# Mutating a minibinder against a transposase

The target is a transposase from the Terrabacteria group, possibly a single domain of it: LTGFPQAIEAVFPETEIQQCIIHQIRNTTKFVSYKDLKPLMADLKRVYAAPTEEIALAELESFDEKWSGKYPKIAQSWKDNWANLSTYFKYPEAVRRLIYTRNAI

The starting minibinder is: QSELERRAEAVYRLLNRKGEENPKLAEMAIYIFMDSSDDQFEKLMRTAVEAVKNIKDDDEMVKIIMKLMRKLVAKMLKEEAANQ

Predicted complex (target, then binder):
């Protein structure tokens, strides 16, 4: 419907949730080796693109189990900031995708 | 590891470093890292390595790489719209 872009602008003070998610992902990529980048980001996408907060938390635990041997701090950082990140799941999936692509165009 | 991989890692590190002061770069990089296919990402990095191969200035490298990233982002968004 034509209201989704306007609802995004009205609900997000333009950049707050977008900046939080982008900042979190950027802090992750600073320490991830080039070799691990694509598989790790694919695994994190399961957290970010999860349909509900409950599923997102389950995917984050799975991520932690897989990656904590090499990157022990990534999942903990996401958990520590979860209160801020979780507000994202209040929005429909289509709206959530627009949040991290808004400035890429 | 191959010479291409070594140079691609250097490009990756440059993007991470310069993303701290360039929000547009950081956001494009995240979208690409997260949503591009493996083939799209590999092609971007190979093309970026070749394009900046003889360039010493980091800011000039970033300008060139951002042009390549914009083209890929545009293609990714067009493909996503076509699939909906």
């Amino acid at each position: 419907l034509t209201g989704f872009p306007q609802a995004i602008e009205a609900v997000f003070p333009e950049t707050e949730i977008q900046q939080c998610i982008i900042h979190q992902i950027r802090n992750t990529t600073k320490f991830v080796s080039y070799k691990d980048l694509k598989p790790l980001m694919a695994d994190l996408k399961r957290v970010y693109a999860a349909p509900t907060e409950e599923i997102a938390l389950a995917e984050l635990e799975s991520f932690d189990e897989k990656w904590s041997g090499k990157y022990p701090k990534i999942a903990q950082s996401w958990k520590d900031n979860w209160a801020n990140l979780s507000t994202y799941f209040k929005y429909p999936e289509a709206v959530r995708r627009l949040i991290y692509t808004r400035n890429a165009i | 590891q191959s010479e291409l991989e070594r140079r691609a890692e250097a490009v990756y590190r440059l993007l991470n470093r310069k993303g701290e002061e360039n929000p547009k770069l950081a956001e494009m990089a995240i979208y690409i890292f997260m949503d591009s296919s493996d083939d799209q990402f590999e092609k971007l990095m190979r093309t970026a390595v070749e394009a900046v191969k003889n360039i010493k200035d980091d800011d000039e490298m970033v300008k060139i790489i951002m042009k390549l990233m914009r083209k890929l982002v545009a293609k990714m968004l067009k493909e996503e719209a076509a699939n909906q």

All structures and binding effects described here are computed, not measured.

## Ala26 to Gly and Phe41 to Trp

For the binder mutations Ala26 to Gly and Phe41 to Trp, the prediction is improved binding relative to the starting design. Trp41, in helix 3, lies against the target's Tyr34, Leu37 and Lys38, as Phe did, and its larger ring may cover them more fully. Position 26, in helix 2, only grazes target Arg26 before and after. Neither mutation can be credited alone, and both are carried forward as the running best.

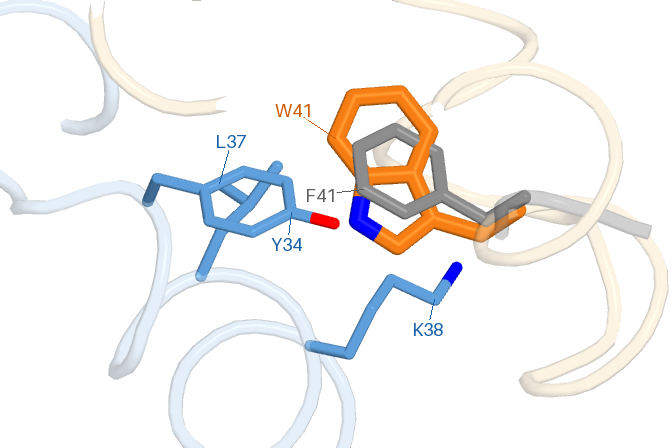
Phe41 to Trp, with the old side chain in gray, the new one in orange, and target Tyr34, Leu37 and Lys38 in blue. Throughout, dashed lines are the polar contacts of just the one model drawn; the text counts only contacts that most of the models share.

## Ile32 to Tyr and Met34 to Phe

Under Ile32 to Tyr and Met34 to Phe, predicted binding is far worse. The binder's Met34, in helix 2, fits against target Ile25, Met41, Tyr48 and Tyr100. Phe trades the tyrosines for target Lys45, suggesting that a rigid ring fits poorly where a flexible chain could settle. Tyr32 gains a backbone hydrogen bond with target Lys38, but the pair is dropped.

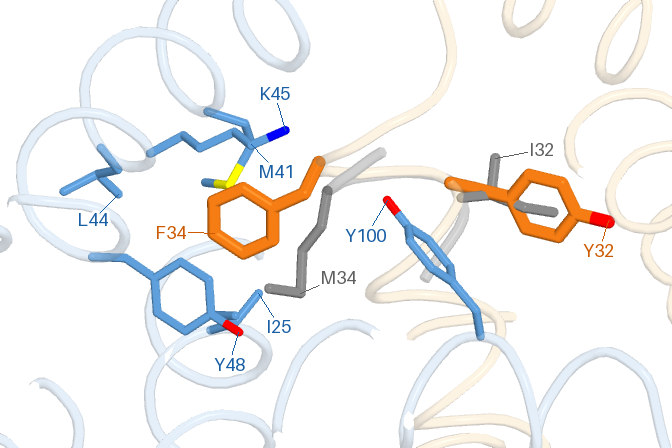
Met34 to Phe and Ile32 to Tyr, with target Ile25, Met41, Lys45, Tyr48 and Tyr100.

## Glu9 to Ala and Glu20 to Thr

In helix 1, changing Glu9 to Ala and Glu20 to Thr lowers the binder's predicted affinity. Ala9 still touches target Tyr34 but cannot make the glutamate's hydrogen bond to its backbone. Position 20 goes from brushing target Lys30 to brushing Arg26. Removing a negative charge near these basic residues may also cost some attraction.

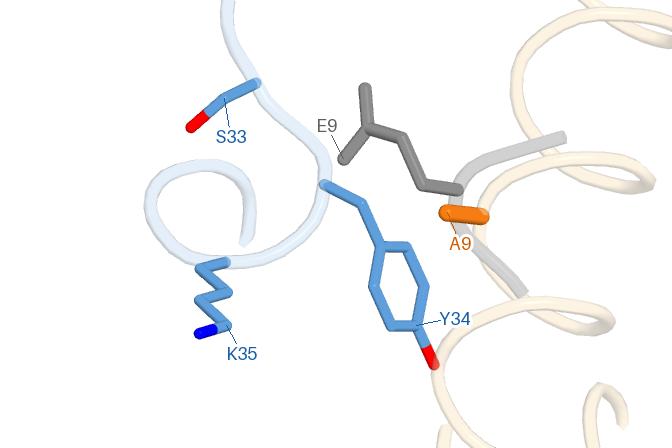
Glu9 to Ala beside target Ser33, Tyr34 and Lys35.

## Ala8 to Leu and Glu27 to Leu

The takeaway for Ala8 to Leu and Glu27 to Leu is that modelled binding deteriorates sharply. In the running best, Ala8 sits against target Tyr34 and Glu27 hydrogen-bonds to target Asn103. The mutant cannot be placed reliably on the target, so crowding at position 8 and a lost polar bond at 27 are only plausible explanations.

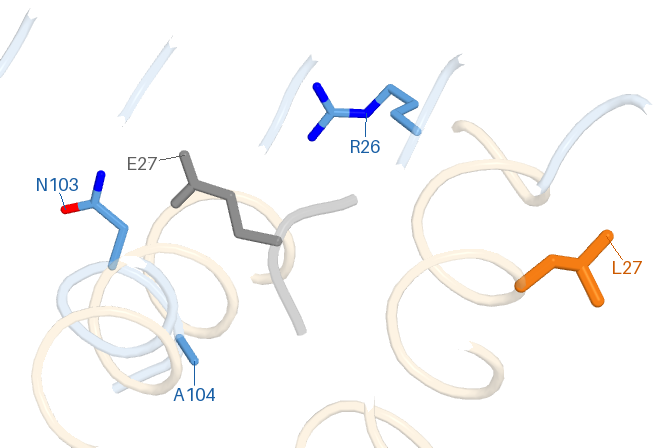
Glu27 to Leu, overlaid on the earlier design's pose, with target Arg26, Asn103 and Ala104.

## Tyr12 to His and Trp41 to Phe

For Tyr12 to His and Trp41 to Phe, the computed call is weaker binding than the running best. His12 keeps the tyrosine's hydrogen bonds to the backbone of target Thr29 and Val32 and still meets Leu37, but no longer covers Ser33 and Tyr34. Phe41 keeps the tryptophan's partners. Both rings shrink around the same target patch, so either could be responsible.

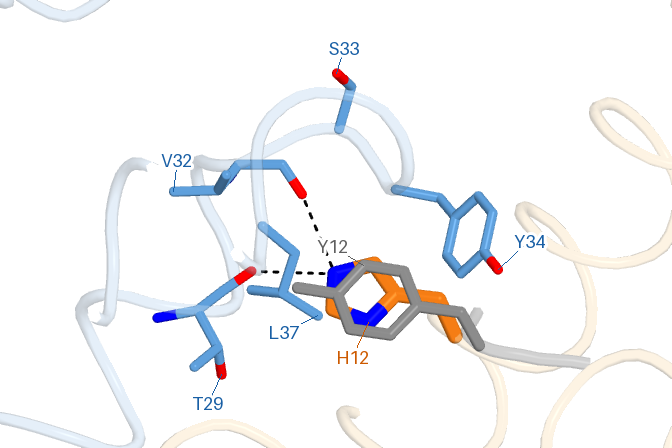
Tyr12 to His among target Thr29, Val32, Ser33, Tyr34 and Leu37.

## Glu9 to Arg and Tyr12 to Arg

With Glu9 to Arg and Tyr12 to Arg, binding is expected to be far worse, and no dependable complex emerges. Both original residues rest on target Tyr34 and hydrogen-bond to the target's backbone. The arginines bring positive charge toward a stretch carrying target Lys30, Lys35 and Lys38, so repulsion is a reasonable guess.

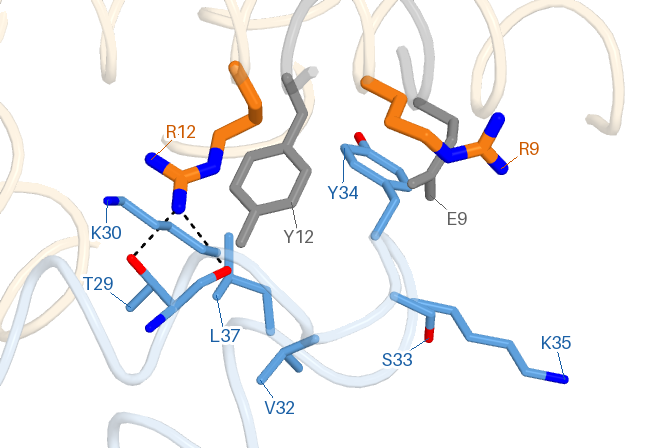
Tyr12 to Arg and Glu9 to Arg, with target Thr29, Lys30, Tyr34, Lys35 and Leu37.

## Tyr12 to Phe and Ser36 to Glu

Changing Tyr12 to Phe and Ser36 to Glu greatly decreases the binder's predicted affinity. Phe12 stays against target Tyr34 and Leu37 but lacks the hydroxyl that bonds to the target's backbone. In the loop after helix 2, Glu36 abandons the serine's hydrogen bonds to target Lys38 for a salt bridge with Arg97. The binder's Phe33 also loses its backbone bond to Lys38, and its Asp35 loses a salt bridge to target Lys45, so a disturbed loop may be the larger problem.

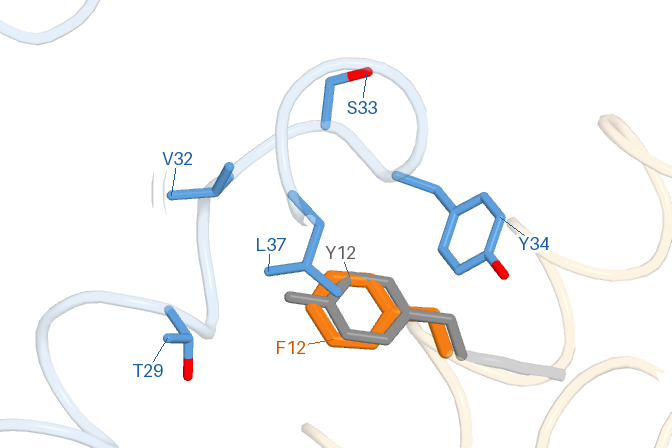
Tyr12 to Phe with target Thr29, Val32, Tyr34 and Leu37.

## Ala8 to Val and Glu20 to Pro

The upshot of Ala8 to Val and Glu20 to Pro is a steep fall in predicted binding, with no trustworthy pose to inspect. Glu20 only skims target Lys30, but proline lacks a backbone amide hydrogen and could distort helix 1. Branched valine may also fit badly where Ala8 meets target Tyr34.

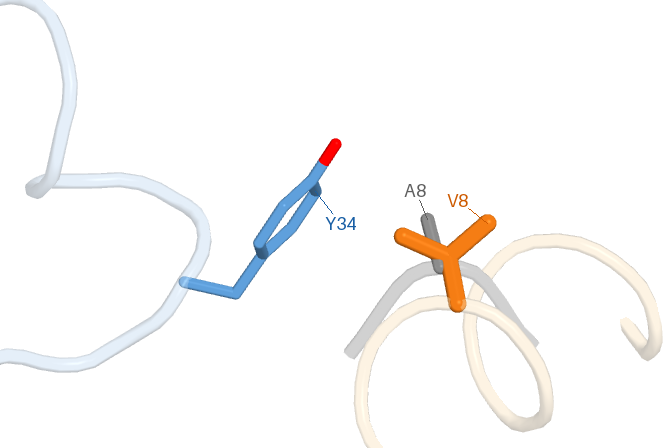
Ala8 to Val beside target Tyr34.

## Asn16 to Glu and Phe33 to Trp

For Asn16 to Glu and Phe33 to Trp, predicted binding is essentially unchanged from the running best. Glu16 turns a glancing contact with target Thr29 into packing and a hydrogen bond. Trp33 keeps target Thr29 and Leu37 and adds Met41, but loses the backbone bond to Lys38. Gains and losses may cancel, and neither mutation is kept.

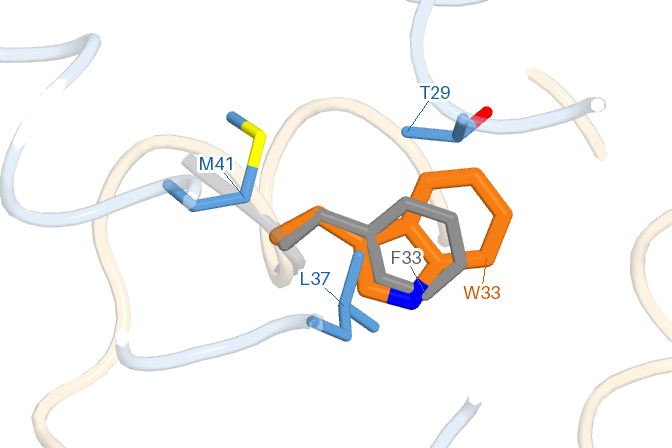
Phe33 to Trp with target Thr29, Leu37 and Met41.

## Arg13 to Lys and Ile30 to Met

Under Arg13 to Lys and Ile30 to Met, modelled binding is about the same. Lys13 gives up the arginine's hydrogen bond to the backbone of target Lys30, which suggests that this bond is dispensable. Met30 offers target Ile25 and Arg26 a nonpolar surface, much as Ile did. The running best stays.

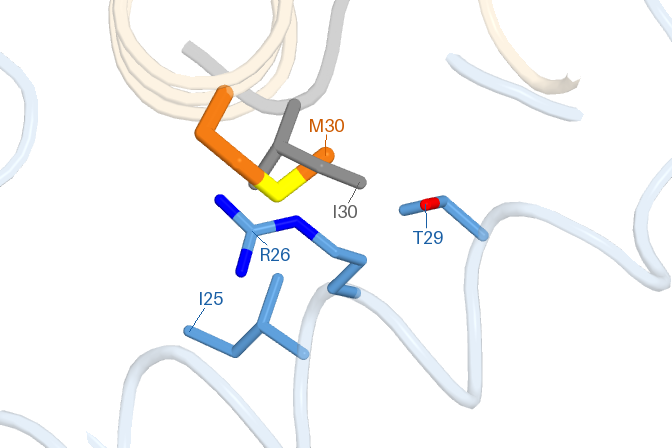
Ile30 to Met beside target Ile25, Arg26 and Thr29.

## Phe33 to Gly and Glu80 to Tyr

Within the binder, Phe33 to Gly with Glu80 to Tyr sharply reduces computed affinity. Gly33 preserves the backbone hydrogen bond to target Lys38 but has no ring to cover Thr29 and Leu37. Tyr80, in helix 4, settles against target Arg97, which the glutamate hardly reached. The likeliest reading is that this new contact cannot replace the lost aromatic packing.

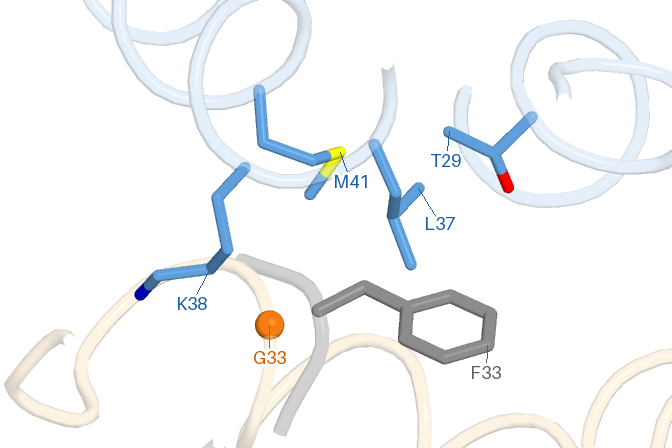
Phe33 to Gly with target Thr29, Leu37, Lys38 and Met41.

## Glu5 to Trp and Glu20 to Met

The takeaway for Glu5 to Trp and Glu20 to Met is that predicted binding deteriorates. Trp5 lies against target Tyr34 and Lys35, which Glu5 only brushed, while position 20 shifts its faint contact from target Lys30 to Arg26. These contacts do not explain the decline, although losing acidic side chains near a basic surface might.

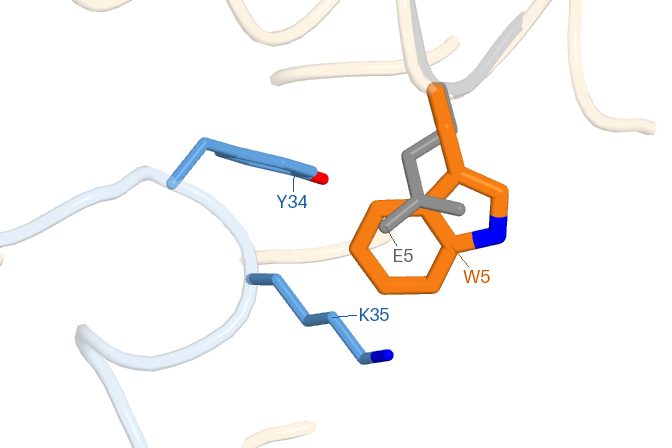
Glu5 to Trp near target Tyr34 and Lys35, with the old binder overlaid on the new pose.

## Glu5 to Asp and Tyr12 to Leu

For Glu5 to Asp and Tyr12 to Leu, the computed call is binding about level with the running best, which stays in place. Asp5 keeps the charge but has no lasting target contact. Leu12 loses the hydrogen bonds to the backbone of target Thr29 and Val32, yet still covers Tyr34 and Leu37. Packing may therefore matter more here than the hydroxyl, though a new bond from binder Asn16 to the backbone of target Lys30 could be compensating.

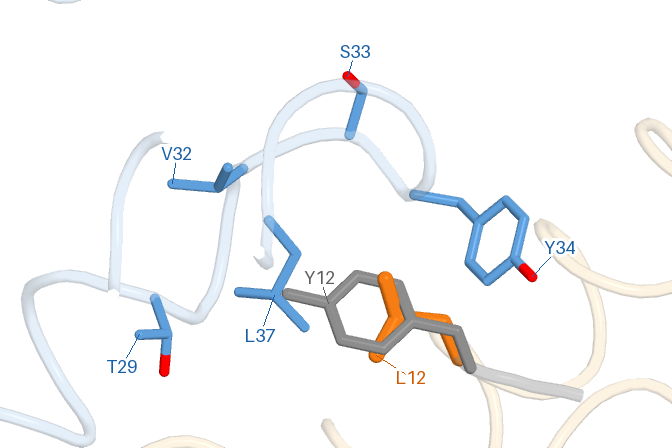
Tyr12 to Leu among target Thr29, Val32, Tyr34 and Leu37.

## Ile30 to Val and Met34 to Gly

Under Ile30 to Val and Met34 to Gly, predicted binding is better. Val30 keeps target Ile25 and Arg26 and adds Ile22. Gly34 gives up the methionine's packing and only grazes target Met41, Lys45 and Tyr48. Meanwhile, binder Glu27 gains contact with target Ile22 and a hydrogen bond to Gln19, and binder Asn16 bonds to target Thr29.

Smaller side chains may let helix 2 seat more comfortably, which would also fit the poor showing of the Phe34 mutant. The two effects cannot be separated, and both mutations join the running best.

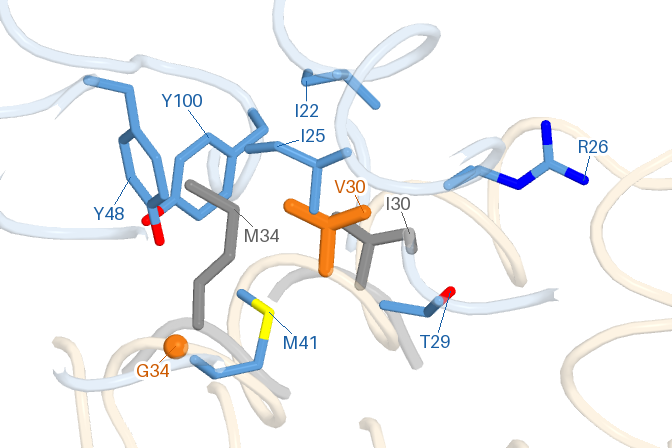
Ile30 to Val and Met34 to Gly, with target Ile22, Ile25, Arg26, Met41 and Tyr48.

## Tyr12 to Ala and Arg70 to Trp

Changing Tyr12 to Ala and Arg70 to Trp greatly lowers the binder's expected affinity. Ala12 loses the tyrosine's hydrogen bonds and scarcely reaches target Tyr34 and Leu37. In helix 4, where Arg70 had no stable partner, Trp70 meets target Phe4, Ala7, Ile8, Val11 and Phe12. The binder shifts, and its Phe33 comes off target Leu37, so the new hydrophobic patch seems to come at the expense of the established interface.

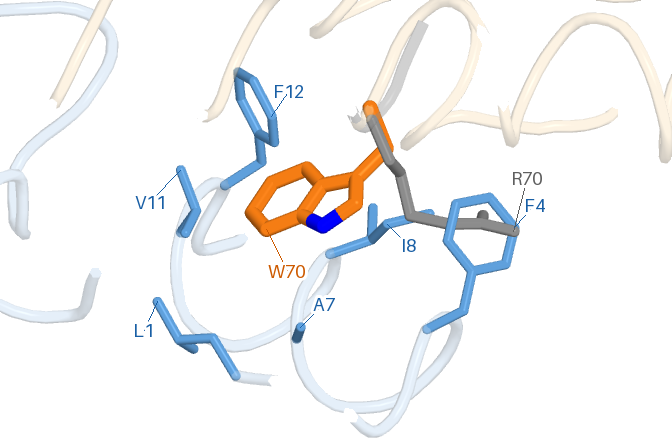
Arg70 to Trp near target Phe4, Ala7, Ile8, Val11 and Phe12, with the old binder overlaid on the new pose.

## Arg13 to Pro and Arg70 to Leu

The upshot of Arg13 to Pro and Arg70 to Leu is far weaker modelled binding, with no convincing placement on the target. Neither arginine holds a steady target contact in the running best, so the cause is probably indirect. Proline could disrupt helix 1 right beside the binder's Tyr12.

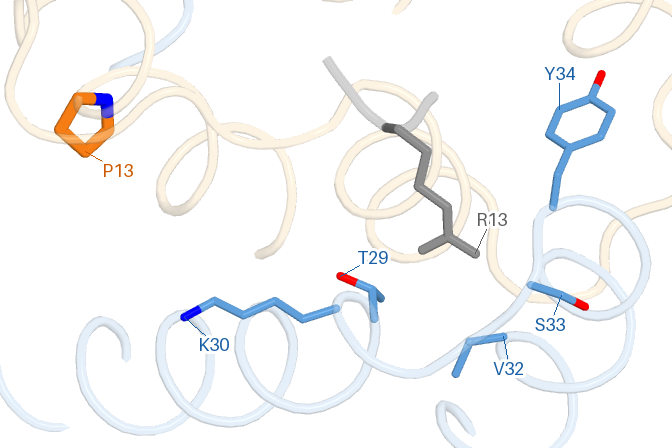
Arg13 to Pro, overlaid on the earlier design's pose, with target Thr29, Lys30, Val32 and Tyr34.

## Tyr12 to Pro and Leu77 to Asn

For Tyr12 to Pro and Leu77 to Asn, the prediction is greatly weakened binding relative to the running best, and the pose is uncertain. Proline removes the ring that covers target Tyr34 and Leu37 and may bend helix 1. In helix 4, polar asparagine is probably a poor substitute for leucine against target Thr101 and Ile105.

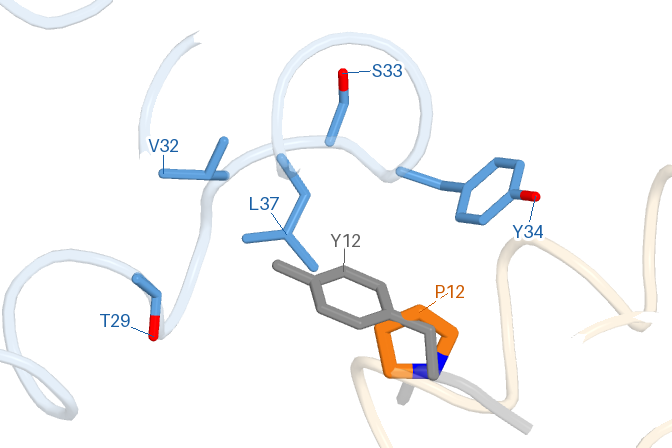
Tyr12 to Pro with target Thr29, Val32, Tyr34 and Leu37.

## Glu20 to Asp and Lys24 to Glu

With Glu20 to Asp and Lys24 to Glu, computed binding is largely unaffected. Glu20 forms a salt bridge with target Lys30 in the running best, and Asp20 pairs with both Lys30 and Arg26. Glu24 loses the lysine's contact with target Asn103. The shorter acid appears to serve at position 20, but the pair is not kept.

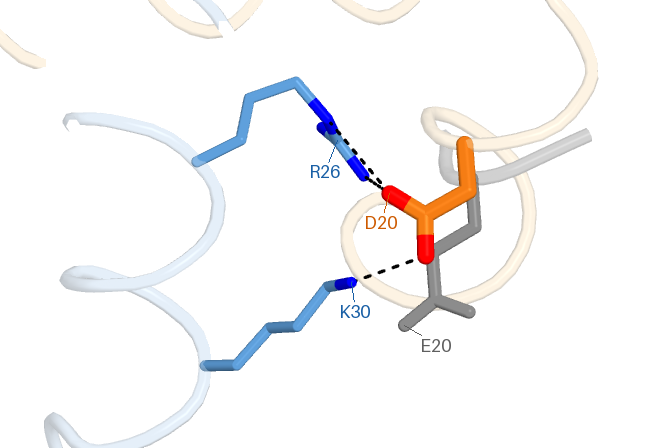
Glu20 to Asp with target Arg26 and Lys30.

## The resulting design and what the target favors

The overall best design carries Ala26 to Gly, Ile30 to Val, Met34 to Gly and Phe41 to Trp. It is predicted to bind far better than the start, through a confidently modelled interface.

Its sequence is: QSELERRAEAVYRLLNRKGEENPKLGEMAVYIFGDSSDDQWEKLMRTAVEAVKNIKDDDEMVKIIMKLMRKLVAKMLKEEAANQ

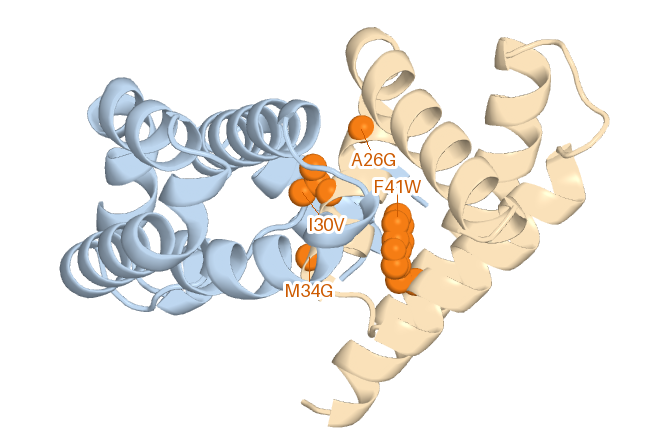
The whole final complex, with the target in pale blue, the binder in pale orange, and side chains that differ from the start as orange spheres.

The predictions favor generous hydrophobic cover around target Tyr34 and Leu37. On the binder, that means Trp at 41, an aromatic ring at 33, and Tyr at 12, where Leu also appears tolerated. Along helix 2 they favor less bulk, with Val30 and Gly34 taken together, while in helix 4 Leu77 supplies a nonpolar partner for target Thr101 and Ile105.

Around this core, the favored designs complement the target's basic residues: an acid at binder position 20 for target Lys30, binder Asp35 for target Lys45, and binder Ser36 for target Lys38. Because the mutations come in pairs, the warnings are tentative. The predictions argue against prolines in helix 1, removing that helix's negative charges, enlarging Ala8, placing a rigid ring at binder position 34, or stripping the side chains from its positions 12 and 33.